The target is a DUF3791 domain-containing protein from Bacteroidales.

Target sequence: MSVQRKPDMQHLPPDIDRILLGGRIGIIANAIAGKLDIDSVRALELFYESETCKHLHDKTTGLYLFGDLYIAEEFLQELQKRQ

Starting antibody Fv, numbered sequentially along VH and VL: VH: EVQLVQSGPELKKPGASVKVSCKASGYNFLVYHMNWVRQAPGQGLEWMGWIDTYSGTPTYADDFKGRFVFSLDTSVSTAYLQISSLKAEDTAVYYCERFDNEGNWGQGTLVTVSS VL: DIQVTQSPSSLSASVGDRVTITCITSTDVAKMLNWYQQKPGKVPKLLISGASDLQPGVPSRFSGSGSGTDFTLTISSLQPEDVATYYCLQIYDYVLTFGQGTKVEIK

Predicted complex (target, then binder):
């Protein structure tokens, strides 16, 4: 049973939080691109529109505490379930 | 089964350095952050920080920014904690823990710093 | 940094007593709080994740409750094997924070 959690960005300056998470999203998108054999820009677009990405930004889900490859695998499971 | 096996106890003098290892097995090492936790003798647990084993990106608690360095050797599924310029107050047990909310802890490594 | 204040720092109780340990966080952490047990000379063990979710193999006399800033670990009937130090850990913020610990002893 997954628990949804809201991001709390107030513990870091807002620009630093976005920079740190932006770097992670790039790494996650590259992992996705490799697993799906698609280019990185397409992987990034798919990830930004995903529920996994929304959960990553929602600190109450706890997803952001997990590793970048874990999050990439969460996205791949979400994608599989769409079909 | 998940196992985290840490290197043995260390006896060091002030000013020296130490490198504690944490070798993981039984899972994909790259999927989970590795936490480091300190416990000084008779004291509570202190979260030192973690490292993303895929990206190699560390995060340190404020008290551990500086002399404490997390690193990895992914070819042997091993995380490292290096402490430089050792002080007597660094005497503690150092634990690695896979961050997964399942509670997979290493056995701890005692580092003793005395003259 | 989110500060975590755990109370009491120690307690002594009889076998069969109900024991309550509290953690208060300086900011709202939702249900993002874990409880750990450390028996003398042993490594810490996760008891409860997400404020209230018992780990497999943890006796049902242990329970966790709370959300936001106030959290409670309860042992409904203290047993001799429950002698340990208990820690809470907030897992909401990017920097995790342990409580100071509560040492539980038998009278």
């Amino acid at each position: 049973m997954s628990v949804q959690r809201k991001p709390d960005m107030q513990h870091l300056p807002p620009d630093i939080d976005r920079i740190l998470l932006g770097g992670r999203i790039g790494i996650i998108a590259n992992a996705i691109a490799g697993k799906l054999d698609i280019d990185s820009v397409r992987a990034l677009e798919l990830f930004y529109e995903s529920e996994t990405c929304k959960h990553l930004h929602d600190k109450t889900t706890g997803l952001y505490l997990f590793g970048d490859l874990y999050i990439a695998e969460e996205f791949l499971q979400e994608l599989q379930k769409r079909q | 089964e998940v196992q985290l096996v840490q290197s043995g106890p260390e006896l060091k003098k002030p000013g020296a350095s130490v490198k504690v290892s944490c070798k993981a097995s039984g899972y994909n090492f790259l999927v989970y952050h590795m936490n480091w936790v300190r416990q000084a003798p008779g004291q509570g647990l202190e979260w030192m920080g973690w490292i993303d084993t895929y990206s190699g990106t560390p995060t340190y608690a404020d008290d551990f920014k500086g002399r404490f360095v997390f690193s990895l050797d992914t070819s042997v599924s091993t995380a490292y904690l290096q402490i430089s310029s050792l002080k007597a107050e660094d005497t503690a047990v150092y634990y690695c823990e896979r961050f997964d909310n399942e509670g997979n802890w290493g056995q701890g490594t005692l580092v003793t710093v005395s003259s | 940094d989110i500060q975590v204040t755990q109370s009491p720092s120690s307690l002594s109780a009889s076998v069969g007593d109900r024991v309550t340990i509290t953690c208060i966080t300086s900011t709202d952490v939702a249900k993002m709080l874990n409880w750990y047990q450390q028996k003398p000379g042993k490594v810490p063990k996760l008891l409860i994740s997400g404020a209230s979710d018992l780990q497999p193999g943890v006796p049902s006399r242990f329970s966790g409750s709370g959300s936001g800033t106030d959290f409670t670990l309860t042992i409904s009937s203290l047993q001799p094997e429950d002698v340990a130090t208990y820690y809470c850990l907030q897992i909401y913020d990017y920097v995790l924070t342990f409580g100071q610990g509560t040492k539980v002893e038998i009278k």

The structures and outcomes here are all predictions, with no affinity measurements behind them.

Q: VL Y92 rests against target K59 and hydrogen-bonds to Y64 through its backbone. What does Y to F at position 92 do?

A: The mutant is level with the template, the best design so far, and is not kept. F92 retains both contacts and adds a backbone bond to target K59, so the hydroxyl seems dispensable.

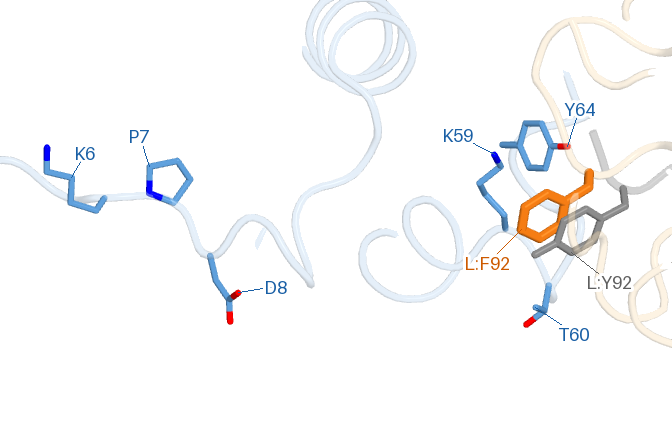
VL Y92F near target K59, T60 and Y64, with the old side chain gray, the new one orange and target residues blue. In every panel, a dashed line is a polar contact in that particular model; only those that persist from model to model count as bonds in the text.

Q: VH F99 lies against target L65. How does F to I at position 99 fare?

A: The modelled interaction gets weaker. I99 makes no lasting contact, probably because it is too short, and a new backbone bond between VH V31 and target G67 does not compensate.

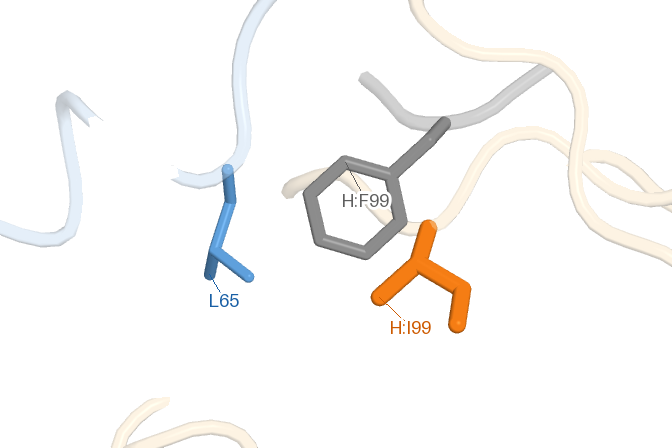
VH F99I beside target L65.

Q: VH Y54 covers target I27, A31 and L69, while VL D93 forms a salt bridge with target K59 and a backbone bond to Y64. What follows from Y to L at VH position 54 with D to F at VL position 93?

A: The mutant is far inferior by the score and cannot be placed reliably on the target. Losing either the broad ring or the charge pair could be responsible.

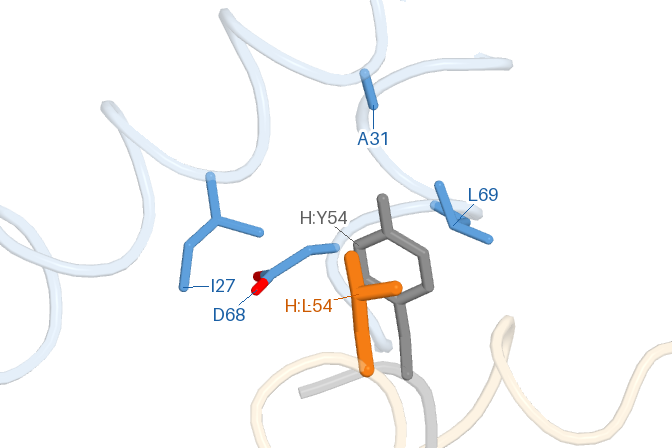
VH Y54L with target I27, A31, D68 and L69.

Q: VH H33 hydrogen-bonds to the backbone of target L65 and touches F66, while VL A30 grazes target T60. What about H to R at VH position 33 with A to I at VL position 30?

A: The pair is computed to be about neutral and is not kept. R33 retains the hydrogen bond and lies along target L65, F66 and G67, and I30 meets target T60. These gains may be offset by R33 nearing the like charge of target R24 and by VL D93 losing its bond to target Y64.

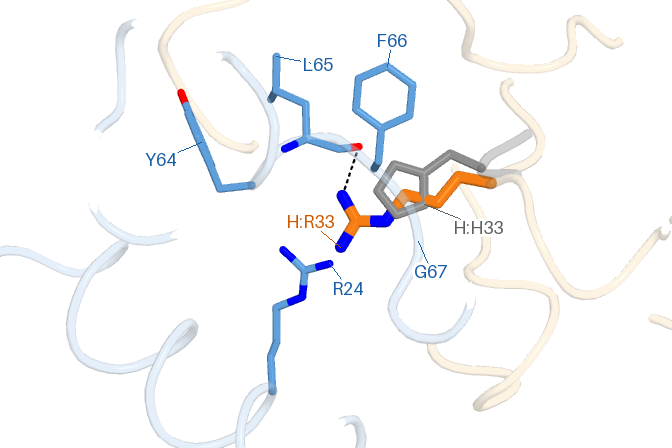
VH H33R with target R24, L65, F66 and G67.

Q: VH V31 touches target Y70, and VH D52 bonds to the backbone of target D68 despite their like charges. What comes of V to G at position 31 with D to S at position 52?

A: The combination is computed to be highly unfavorable, and its binding geometry is uncertain. Any relief of repulsion is perhaps outweighed by trimming two contacting side chains, though their effects cannot be separated.

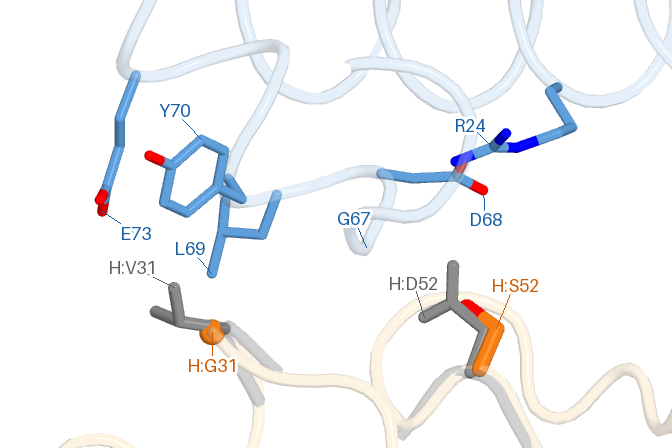
VH V31G and D52S laid onto the template's pose, near target G67, D68, L69 and Y70.

Q: VH V31 contacts target Y70, and VL M32 contacts target T60. How do V to S at VH position 31 and M to A at VL position 32 fare together?

A: The modelled interaction gets much weaker, and no dependable arrangement emerges. Both substitutions remove nonpolar surface, a plausible cause, but neither is tested alone.

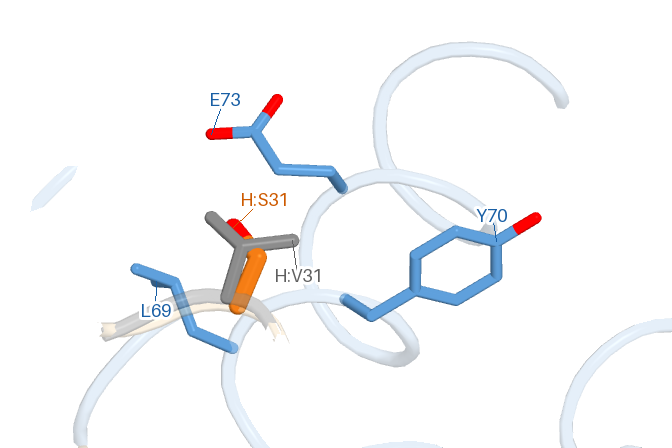
VH V31S near target L69, Y70 and E73.

Q: What does V to I at VH position 31 do to the contact with target Y70?

A: The score is essentially unchanged, and the template stays. I31 still touches target Y70, and VH D52 now meets target G67. The extra carbon seems to fit without adding much.

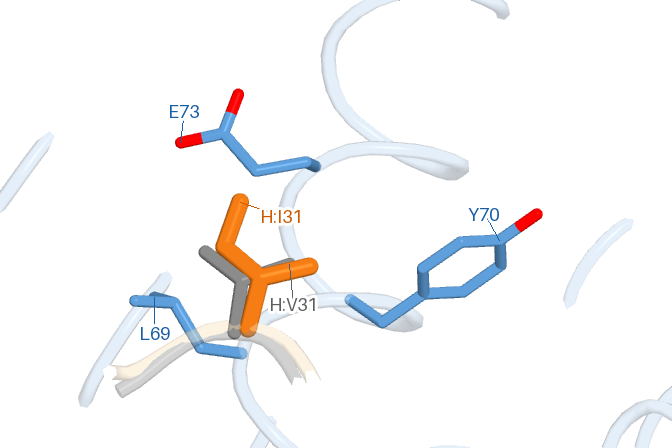
VH V31I near target L69, Y70 and E73.

Q: VH H33 has a hydrogen bond to the target's L65 backbone and a contact with F66. What is the effect of H to N at position 33?

A: This mutant is far superior by the score and becomes the template. N33 keeps the hydrogen bond but gives up the contact with target F66. A compact amide may fit against this backbone more easily than a ring, though the contacts alone do not explain so large a gain.

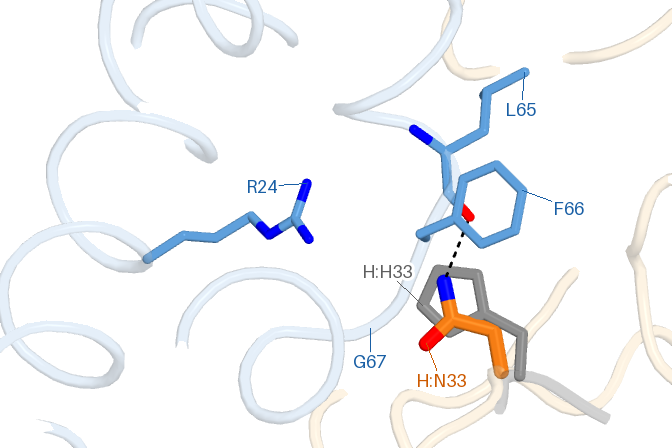
VH H33N with target R24, L65, F66 and G67.

Q: VH Y54 sits on target I27, A31 and L69, and VL L96 just brushes target L65. What results from Y to F at VH position 54 with L to A at VL position 96?

A: The pair is computed to be unfavorable. F54 keeps all three contacts, but A96 has no steady partner. Although VL M32 gains target G62, VL D93 loses its salt bridge and VH D52 no longer presses on target D68. Either the missing hydroxyl or the shortened leucine could be the cause.

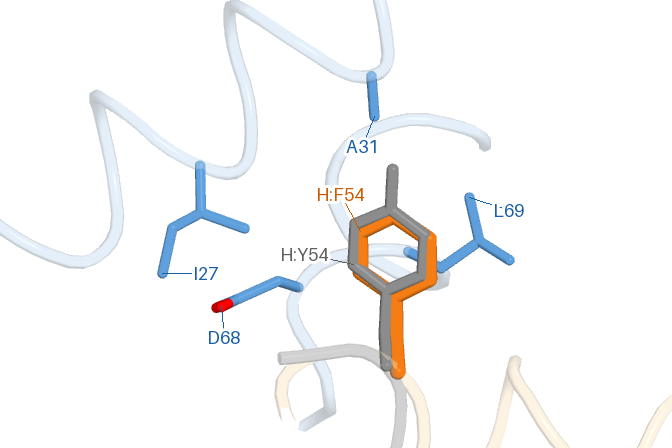
VH Y54F with target I27, A31, D68 and L69.

Q: VH N33 bonds to the backbone of target L65, and VL A30 only skims target T60. What happens with N to F at VH position 33 and A to P at VL position 30?

A: The mutant is far inferior by the score. F33 touches target R24, L65, F66 and G67, and P30 meets target T60, but the hydrogen bond from position 33 is gone. Extra contact probably cannot replace it, although the proline may also contribute.

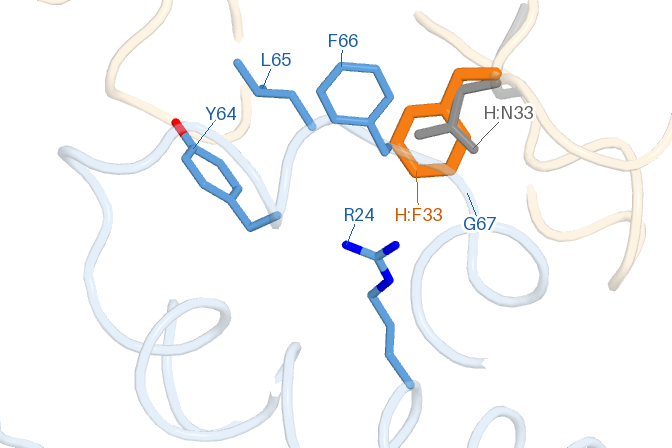
VH N33F with target R24, L65, F66 and G67.

Q: VH Y54 spans target I27, A31 and L69. How does Y to K at position 54 compare?

A: The modelled interaction gets far weaker, with no trustworthy placement of the antibody. A flexible, charged side chain is likely a poor match for this nonpolar patch.

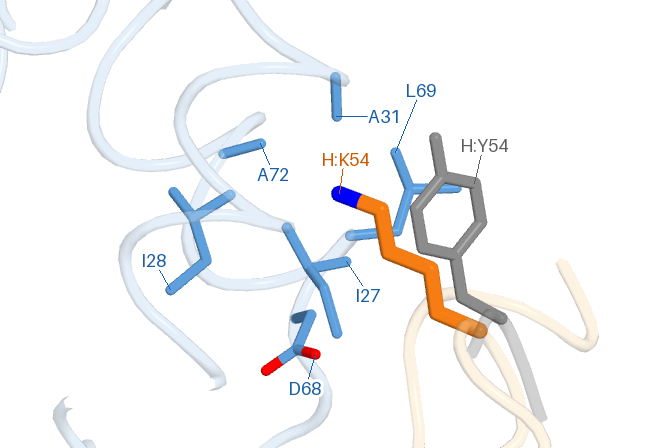
VH Y54K laid onto the template's pose, near target I27, A31 and L69.

Q: In this template, VH W50 and VL L96 each make only glancing contact with target L65. What about W to Y at VH position 50 with L to W at VL position 96?

A: The mutant is inferior by the score. Y50 has no stable contact, while W96, VL M32 and VL I91 all close in on target L65. VL D93 loses its backbone bond to target Y64, so the rearranged bulk may disturb neighboring contacts, but neither substitution is isolated.

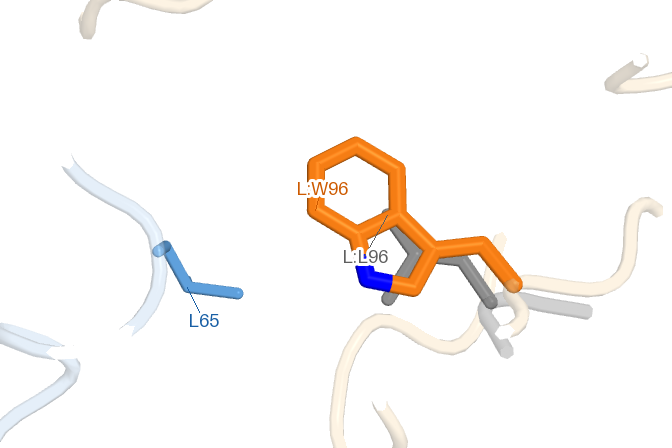
VL L96W beside target L65.

Q: VL Y94 here lies against target I16, D17, L20 and Y64. What does Y to E at position 94 do?

A: The substitution is computed to be unfavorable. E94 only grazes target Y64 and L65. Losing the ring's broad surface probably matters, and a negative charge near target D17 may add to the cost.

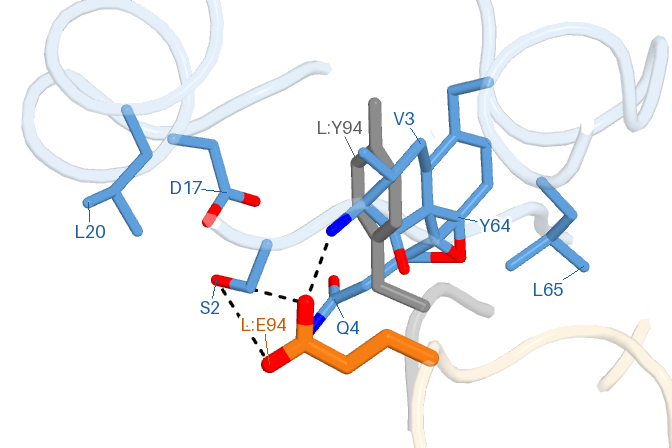
VL Y94E with target D17, L20, Y64 and L65.

Q: VH F99 rests on target L65. What is the result of F to Y at position 99?

A: The modelled interaction gets stronger, and this mutant becomes the template. Y99 touches both target L65 and F66, suggesting that the longer aromatic side chain covers more of the site.

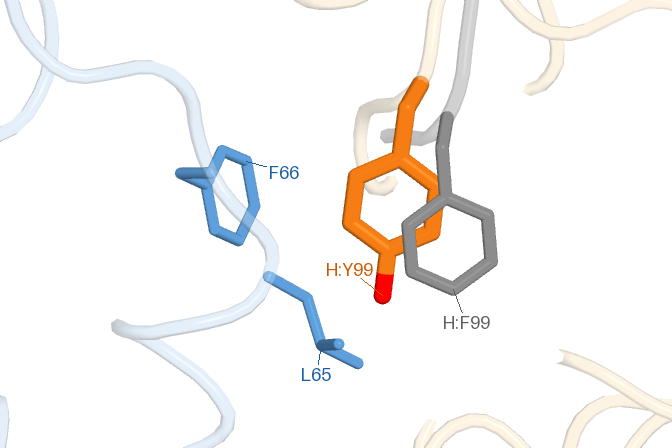
VH F99Y beside target L65 and F66.

Q: VH Y99 contacts target L65 and F66. How does Y to L at position 99 fare?

A: The change is computed to be highly unfavorable. L99 keeps target L65 but loses F66, while VL Y94 gains target D17. As with isoleucine, a smaller aliphatic side chain seems unable to stand in for the ring.

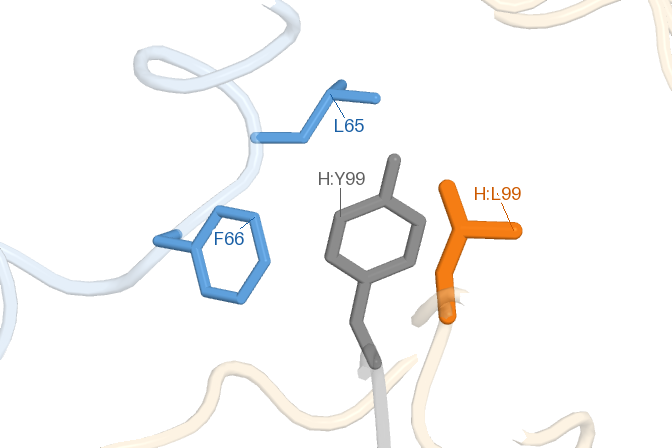
VH Y99L beside target L65 and F66.

Q: VH Y99 meets target L65 and F66, and VL M32 meets target T60. What follows from Y to W at VH position 99 with M to S at VL position 32?

A: The mutant is superior by the score, and both substitutions enter the template. W99 holds target L65 and F66, S32 lightly touches target K59 and T60, and VH D52 gains target G67. A larger ring fits the trend at position 99, but the credit cannot be assigned to either change.

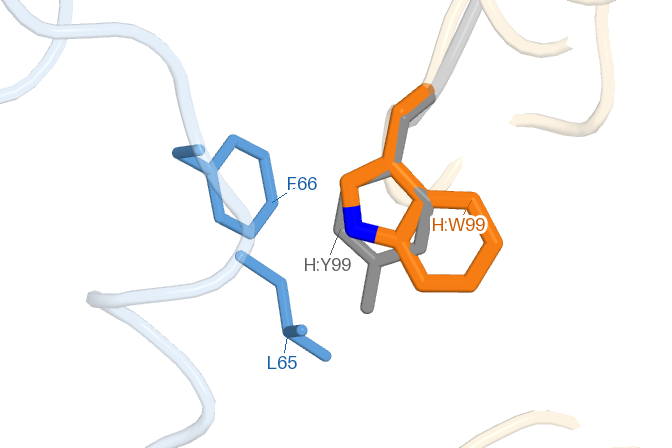
VH Y99W beside target L65 and F66, with the old binder laid onto the new pose.

Q: VH Y54 still covers target I27, A31 and L69. What does Y to V at position 54 do?

A: The modelled interaction gets much weaker. V54 reaches only target I27, and the antibody shifts. Despite some new hydrogen bonds, VH V31, W50 and D52 each lose a contact, and VL D93 nears the like charge of target D17. The tyrosine probably helps hold the whole interface in position.

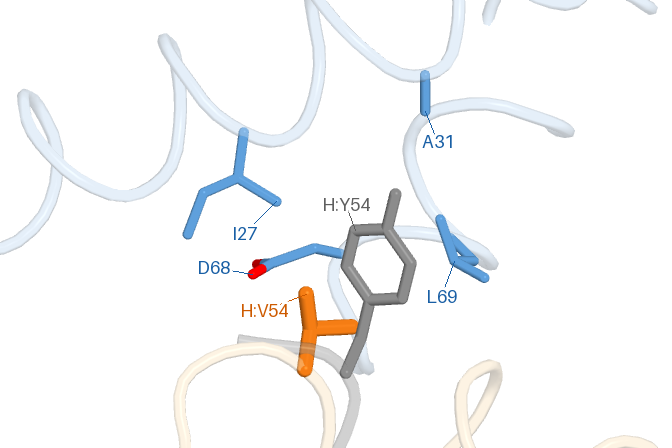
VH Y54V with target I27, A31, D68 and L69.

The best design overall is far superior to the start by the score and has a confidently predicted interface. It carries H to N at VH position 33, F to W at VH position 99 and M to S at VL position 32.

Final sequence: VH: EVQLVQSGPELKKPGASVKVSCKASGYNFLVYNMNWVRQAPGQGLEWMGWIDTYSGTPTYADDFKGRFVFSLDTSVSTAYLQISSLKAEDTAVYYCERWDNEGNWGQGTLVTVSS VL: DIQVTQSPSSLSASVGDRVTITCITSTDVAKSLNWYQQKPGKVPKLLISGASDLQPGVPSRFSGSGSGTDFTLTISSLQPEDVATYYCLQIYDYVLTFGQGTKVEIK

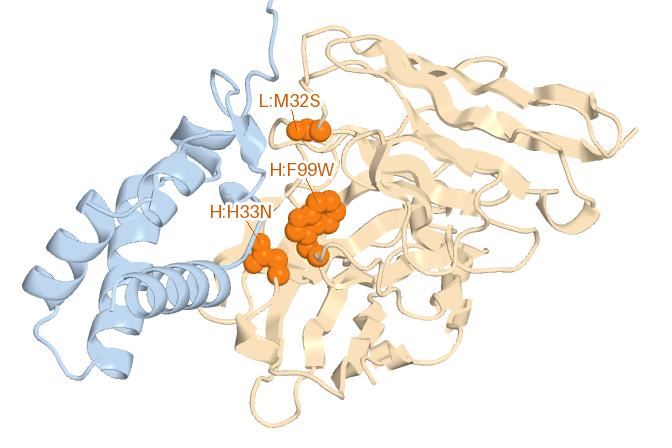
The final complex, with the target pale blue, the binder pale orange and side chains that differ from the start as orange spheres.

The predictions favor a binder that surrounds target L65 and hydrogen-bonds to the backbone from Y64 to D68. VH position 33 does best with a compact polar asparagine, which bonds to target L65 and G67 in the final model. VH position 99 prefers a large aromatic, tyrosine or tryptophan, across target L65 and F66. VH position 54 favors tyrosine over target I27, A31 and L69, and VL Y94 supplies a ring against target Y64. VL position 92 accepts tyrosine or phenylalanine, and VH position 31 accepts valine or isoleucine against target Y70.

The predictions argue against aliphatic side chains at VH position 99, lysine or valine at VH position 54, and glutamate at VL position 94. On weaker evidence from paired substitutions, they also favor keeping VH W50, VH D52, VL L96 and the salt bridge from VL D93 to target K59, and avoiding both a shrunken VH position 31 and a VH position 33 side chain that cannot hydrogen-bond.